The target is a DUF35 domain-containing protein from Nitrososphaerota.

Target sequence: MTRFEDELSRNNFVCSKCMKCIHWVWPPSEFCNKCLGNVEWLHVPSNATLVEFSRKGDAYFCIAEFENSIRVIGTISEPISDLIPGQMLILEYCTYDKTPKFVFKIS

Starting minibinder: SNKYADEAIDIMKEGQKLQKEGGTPQSKELIGYAGEALEKKIEELPDDEKMFEKIAEEMKKVLKKYKNDLQQLAILFLRIIDEN

Structure prediction before any mutation:
Amino acid sequence: MTRFEDELSRNNFVCSKCMKCIHWVWPPSEFCNKCLGNVEWLHVPSNATLVEFSRKGDAYFCIAEFENSIRVIGTISEPISDLIPGQMLILEYCTYDKTPKFVFKIS
Amino acid sequence: SNKYADEAIDIMKEGQKLQKEGGTPQSKELIGYAGEALEKKIEELPDDEKMFEKIAEEMKKVLKKYKNDLQQLAILFLRIIDEN
């Protein structure tokens, strides 16, 4: 289990950030993908924007973007009839169960 | 036979191939849901040419636009199928 996955399983959304290039490394890695330098593992701020969504039964899947760079697939925990791309989301919780799981609410 | 349903199947297979080669676990899971949804529509409404024409046309546009953005490709395939 990677550090990313292990932290997710404890409800911690962390990612590597290159402190030389000042950008989040996505997908997460122990080294910067631009300069190959060392990274620091930091909590990702919980605010996100809605990029895309789809309904499947009672569930709403979404693509959420953090920090103008990190995009994940997640679900929206409330029944919503009026989702609009660009809406603000907040990460309600995360976990890991075979895949990363992210649960959002409209902020 | 419904040529638009056949076209939608071919487009779905191409999307699934892209996911197998470059998708994340999350995007692969989502394209799987989209594939299941398409199979269900074909089983339940095999002769609905207008629905499958719309699905195939919209999926074709997504495939062309998002072949290098596999999260968008997967979620939009699911959305197109669910909404029709």

None of these binders has been made or tested; their structures and binding effects are all predictions.

What is your verdict on changing binder Glu29 to Tyr and Ile75 to Val: a help, a hindrance, or neither for binding?

Result: A large predicted hindrance, so the starting design remains the parent sequence, on which the next candidate is built. Tyr29 gives up the salt bridge to target Lys101. The shorter Val75 loses target Ser54, Phe61 and Cys62, though it picks up Ile73. Either change could be responsible.

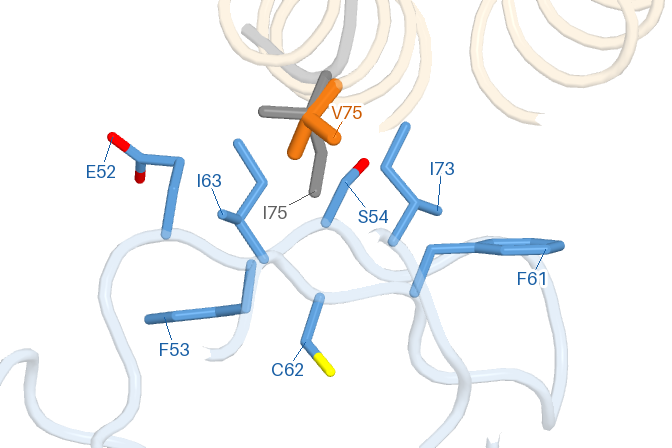
Ile75 to Val, with the old side chain in gray, the new in orange, and target residues including Ser54, Phe61 and Ile63 in blue. In every panel, a dashed line is a polar contact in that particular model; the text goes by what most predictions agree on, which may be fewer bonds.

Tyr33 to Arg with Gln71 to Glu: keep or toss, binding-wise?

Result: Toss; predicted binding worsens sharply. Tyr33 lies against target Lys56 and Phe61, while Gln71 hydrogen-bonds to the backbone of target Arg71. The candidate has no reliable bound position, but arginine beside the target's positive lysine plausibly brings repulsion.

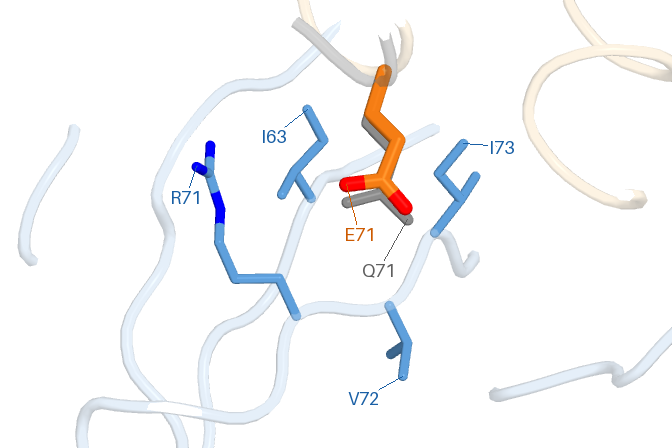
Gln71 to Glu, beside target Ile63, Arg71 and Ile73.

Can you tell me if Leu30 to Asp with Gln71 to Val compromises binding?

Result: Yes, predicted binding is severely compromised. Leu30 normally meets target Phe61 and Ile73, and Gln71 meets target Ile63 and Ile73. The new contacts are uncertain, though burying a charged aspartate on this greasy surface is probably costly.

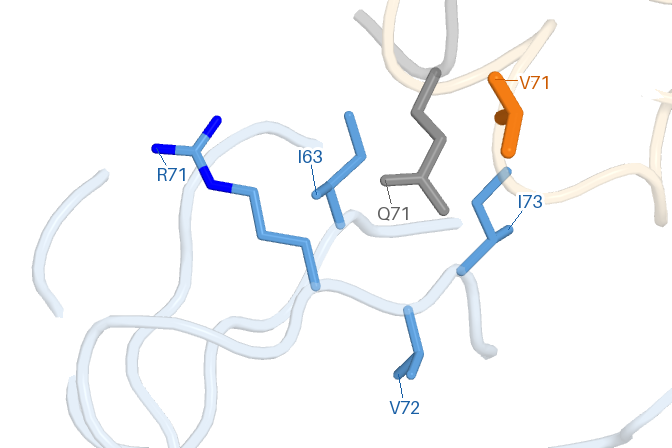
Gln71 to Val, beside target Ile63, Arg71 and Ile73.

Is Ile75 to Val with Leu76 to Lys a help, a hindrance, or neither?

Result: A major hindrance to computed binding. Lys76 keeps leucine's contact with target Glu52 and adds a salt bridge, but Val75 no longer reaches target Ser54, Phe61 or Cys62. The new charge pair may be too little to repay the looser fit.

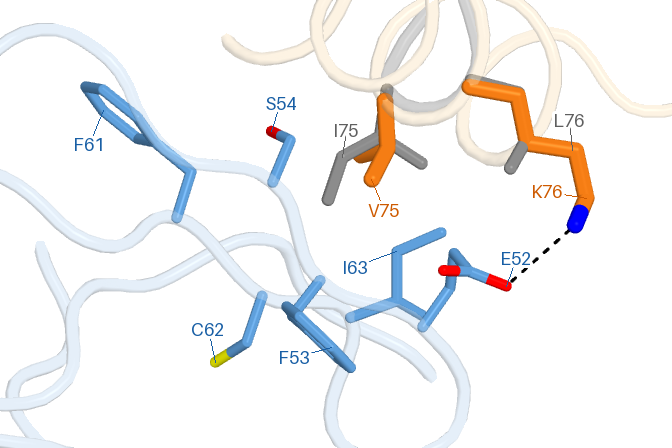
Ile75 to Val and Leu76 to Lys, facing target Glu52, Phe53 and Ile63.

Leu30 to Trp with Arg79 to His: keep or toss?

Result: Toss; expected binding falls steeply, and the binder cannot be placed with confidence. Tryptophan may be too bulky for leucine's spot against target Phe61 and Ile73. Histidine, shorter and mostly neutral, is unlikely to preserve arginine's salt bridge to target Glu52.

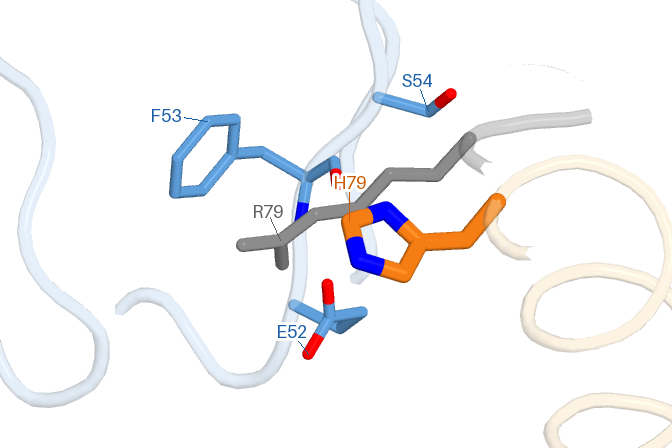
Arg79 to His, with target Glu52, Phe53 and Ser54.

Does Gln26 to Met with Arg79 to Asn compromise binding?

Result: Yes, modelled binding suffers badly. Methionine's side chain cannot make glutamine's hydrogen bonds to the backbone of target Ile73 and Pro100, and asparagine has no charge to pair with target Glu52. Without a dependable bound structure, these remain chemical inferences.

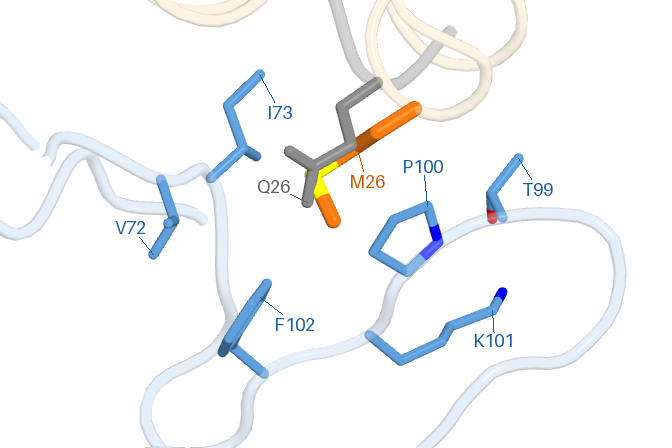
Gln26 to Met, near target Ile73, Pro100 and Phe102.

How would you judge Glu29 to Gln with Leu78 to Ile: help, hindrance, or neither?

Result: A large hindrance in the prediction. Neutral Gln29 loses the salt bridge and only grazes target Thr99 and Lys101. Ile78 touches target Ser54 as leucine does, but neighbouring binder Arg79 loses its backbone hydrogen bond to that serine. Both lost charge and altered shape may matter.

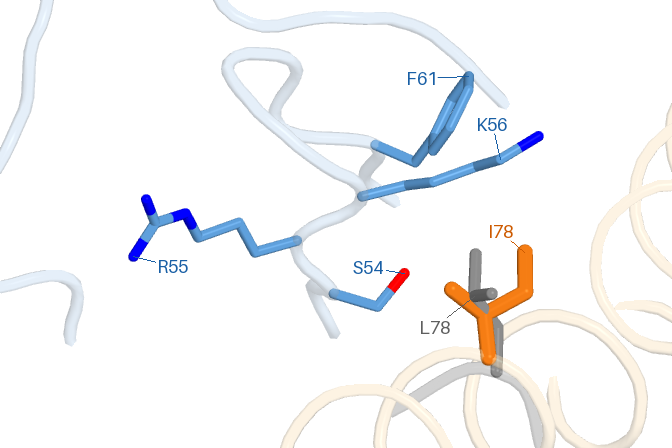
Leu78 to Ile, with target Ser54, Arg55, Lys56 and Phe61.

Would you keep or toss Gln26 to Tyr with Asp82 to Tyr?

Result: Toss; predicted binding is far weaker, and no convincing complex emerges. A large ring may fit poorly where Gln26 nestles against target Ile73 and Pro100, and tyrosine cannot replace the salt bridge from Asp82 to target Arg55.

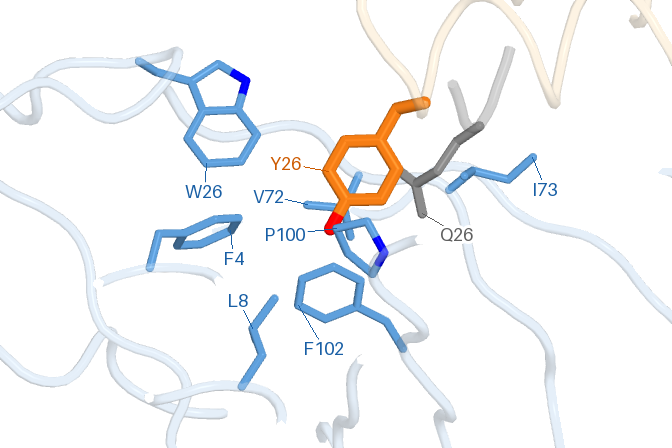
Gln26 to Tyr, among target residues including Ile73, Pro100 and Phe102.

Can you say whether Gln72 to Met with Arg79 to Lys compromises binding?

Result: It doesn't; it strengthens predicted binding, and both changes enter the parent sequence. Met72 touches target Glu52 and Ile63 as glutamine does, but its nonpolar chain may suit the isoleucine better. Lys79 sheds arginine's packing against target Phe53 and Ser54 while retaining the salt bridge to target Glu52. Neither change can be credited alone.

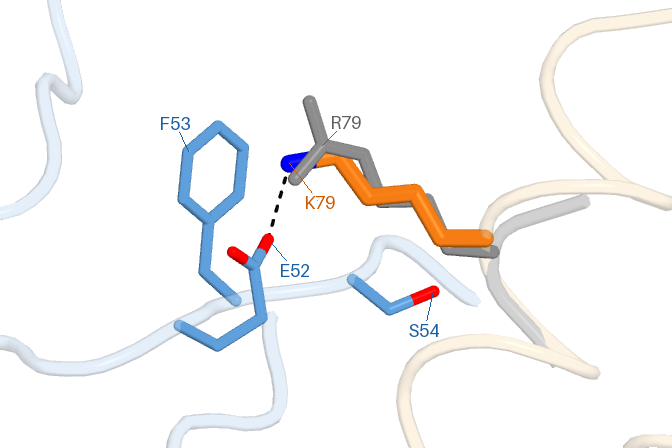
Arg79 to Lys, with target Glu52, Phe53 and Ser54.

What is your verdict on Ile75 to Val with Lys79 to Leu: help, hindrance, or neither?

Result: A severe hindrance to expected binding. Val75 again falls short of target Ser54, Phe61 and Cys62. Leu79 rests against target Ser54 but forfeits the salt bridge to Glu52, so the candidate appears to lose both fit and charge pairing.

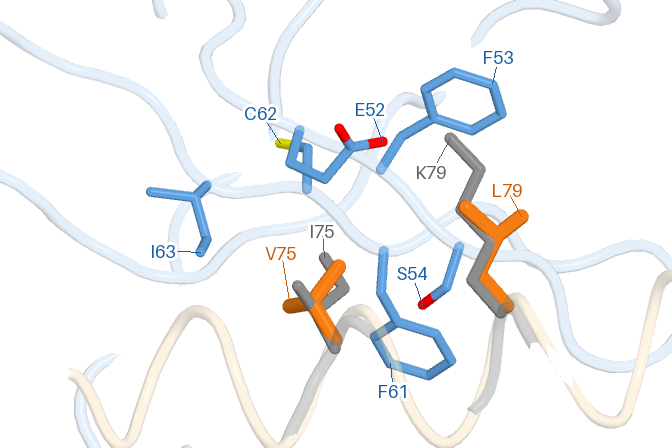
Ile75 to Val and Lys79 to Leu, facing target Glu52, Ser54 and Ile63.

Asp69 to Glu with Leu76 to Ala: keep or toss?

Result: Toss; computed binding worsens greatly. Asp69, in a binder loop, only brushes target Arg71, and Glu69 finds no lasting partner. Ala76 loses leucine's contact with target Glu52. These modest losses do not readily explain so large a drop.

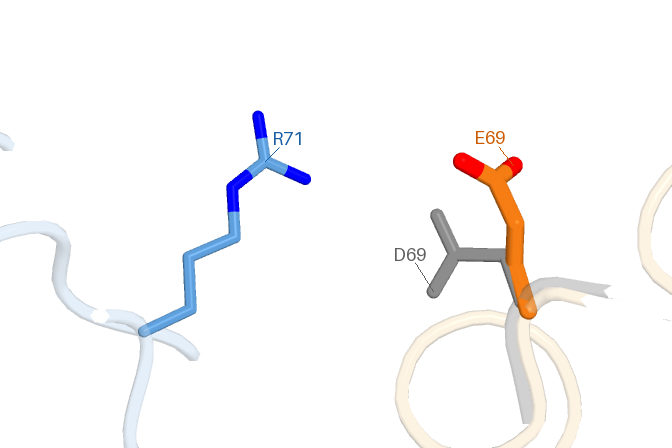
Asp69 to Glu, near target Arg71.

Is binding compromised by Leu30 to Val with Gln71 to Glu?

Result: No, predicted binding is about the same, and the parent sequence stays. Both positions still touch target Ile73, although Val30 loses target Phe61 and binder Gln26 loses its hydrogen bonds to the target backbone. Tolerance of Glu71 here suggests that Arg33 is the larger problem in their earlier pairing.

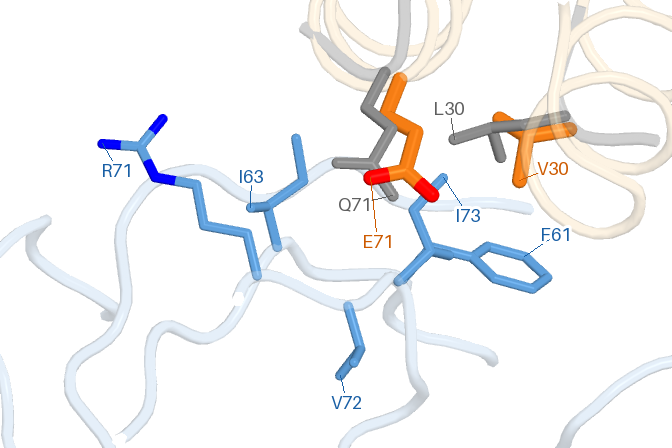
Leu30 to Val and Gln71 to Glu, with target Phe61, Ile63 and Ile73.

Does Gln71 to Arg with Ile75 to Val help, hinder, or do neither?

Result: It greatly hinders modelled binding. The new arginine keeps target Ile73 and adds Ile63, though it may repel the target's own Arg71. Val75 shows its familiar gaps. Every candidate carrying this valine fares badly, which implicates it without isolating it.

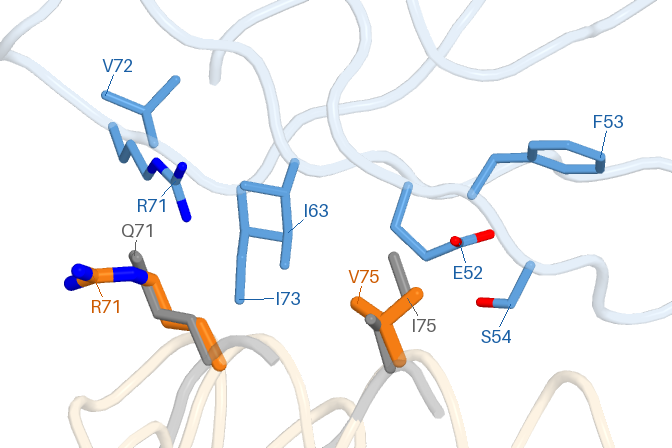
Gln71 to Arg and Ile75 to Val, near target Glu52, Ile63, Arg71 and Ile73.

Tyr33 to Ile with Ile75 to Gln: keep or toss, for binding?

Result: Toss; predicted binding drops heavily, leaving the bound arrangement uncertain. Isoleucine removes the ring beside target Lys56 and Phe61 but stays hydrophobic. Glutamine puts a polar amide where Ile75 meets target Phe53, Phe61 and Ile63, probably a poor match.

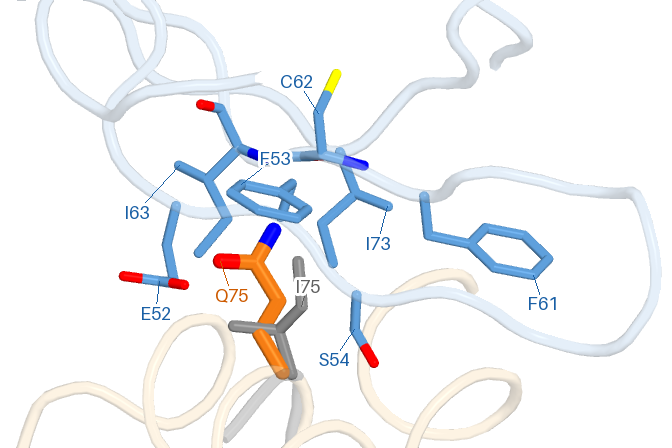
Ile75 to Gln, laid onto the parent sequence's pose, with target Phe53, Phe61 and Ile63.

Can you tell me if Tyr33 to Glu with Gln71 to Val compromises binding?

Result: No, expected binding is essentially intact, though neither change is carried forward. Glu33 still touches target Lys56 and Phe61, and both it and binder Glu36 form salt bridges to that lysine. Val71 keeps target Ile73 and adds Ile63. The extra contacts bring no clear gain, but tolerance of Val71 points to Asp30 as the likelier culprit in their earlier pairing.

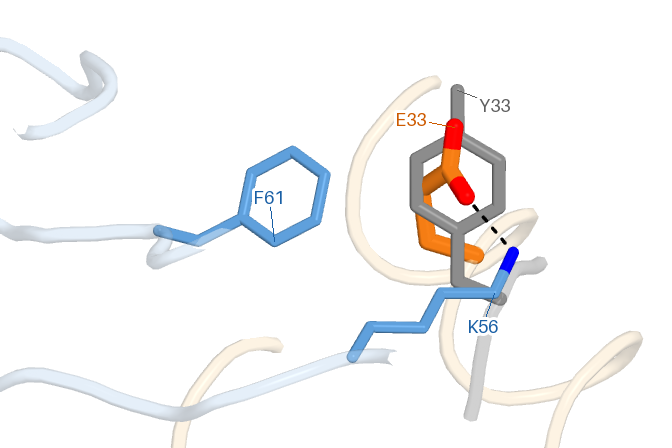
Tyr33 to Glu, with target Lys56 and Phe61.

Would you call Tyr33 to Ile with Lys40 to Glu a help, a hindrance, or neither?

Result: A help to predicted binding, and both changes join the parent sequence. Ile33 preserves the contacts with target Lys56 and Phe61. Whereas Lys40 has no stable partner, Glu40 forms a salt bridge to target Lys56, which binder Glu36 and Ala37 also engage. Better charge matching plausibly contributes, although binder Ile75 loses touch with target Phe61. Ile33 is evidently acceptable, casting suspicion on Gln75 in their shared candidate.

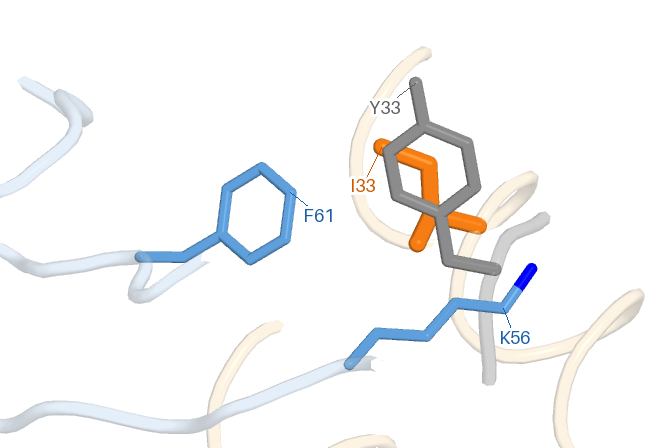
Tyr33 to Ile, with target Lys56 and Phe61.

Leu78 to Val with Asp82 to Leu: keep or toss?

Result: Toss; computed binding is much weaker. In this parent sequence, Leu78 spans target Ser54, Arg55, Lys56 and Phe61, whereas Val78 reaches only the serine. Leu82 trades a salt bridge to target Arg55 for contact with target Lys56, which loses its bridges to binder Glu36 and Glu40. The damage seems to spread beyond the changed positions.

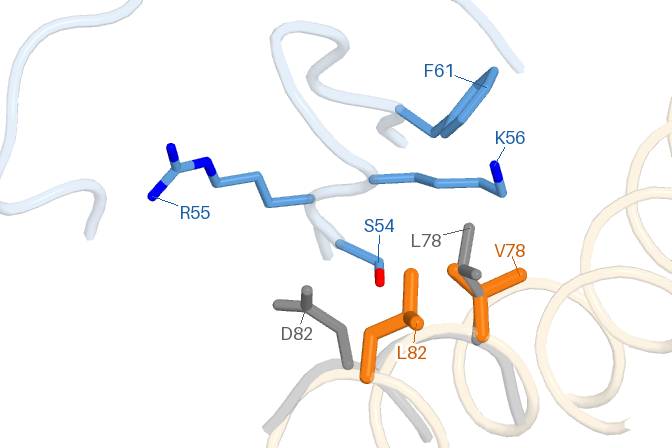
Leu78 to Val and Asp82 to Leu, with target Ser54, Arg55, Lys56 and Phe61.

The best design carries Tyr33 to Ile, Lys40 to Glu, Gln72 to Met and Arg79 to Lys. It is predicted to bind far better than the start, with a confidently modelled interface.

Final sequence: SNKYADEAIDIMKEGQKLQKEGGTPQSKELIGIAGEALEEKIEELPDDEKMFEKIAEEMKKVLKKYKNDLQMLAILFLKIIDEN

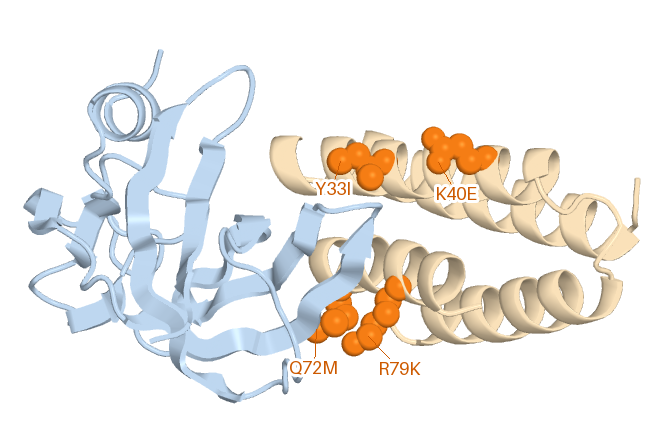
The whole final complex, with the target in pale blue, the binder in pale orange, and side chains that differ from the start as orange spheres.

Against this target's strands, the predictions favor a hydrophobic centre supplied by the binder's second and fourth helices. That means isoleucine at 75, leucines at 76 and 78, methionine at 72, and a modest nonpolar side chain at 30. Position 33 accepts tyrosine, isoleucine or glutamate, and 71 accepts glutamine, glutamate or valine, while glutamine remains the safest choice at 26.

Around that centre they favor complementary charges: binder Glu29 for target Lys101, Glu36 and Glu40 for target Lys56, Lys79 for target Glu52, and Asp82 for target Arg55. They disfavor a smaller or polar residue at 75, charge or great bulk at 30, positive charge near target Lys56, and removal of those salt bridges. Because every candidate pairs two changes, each single-position preference is an inference.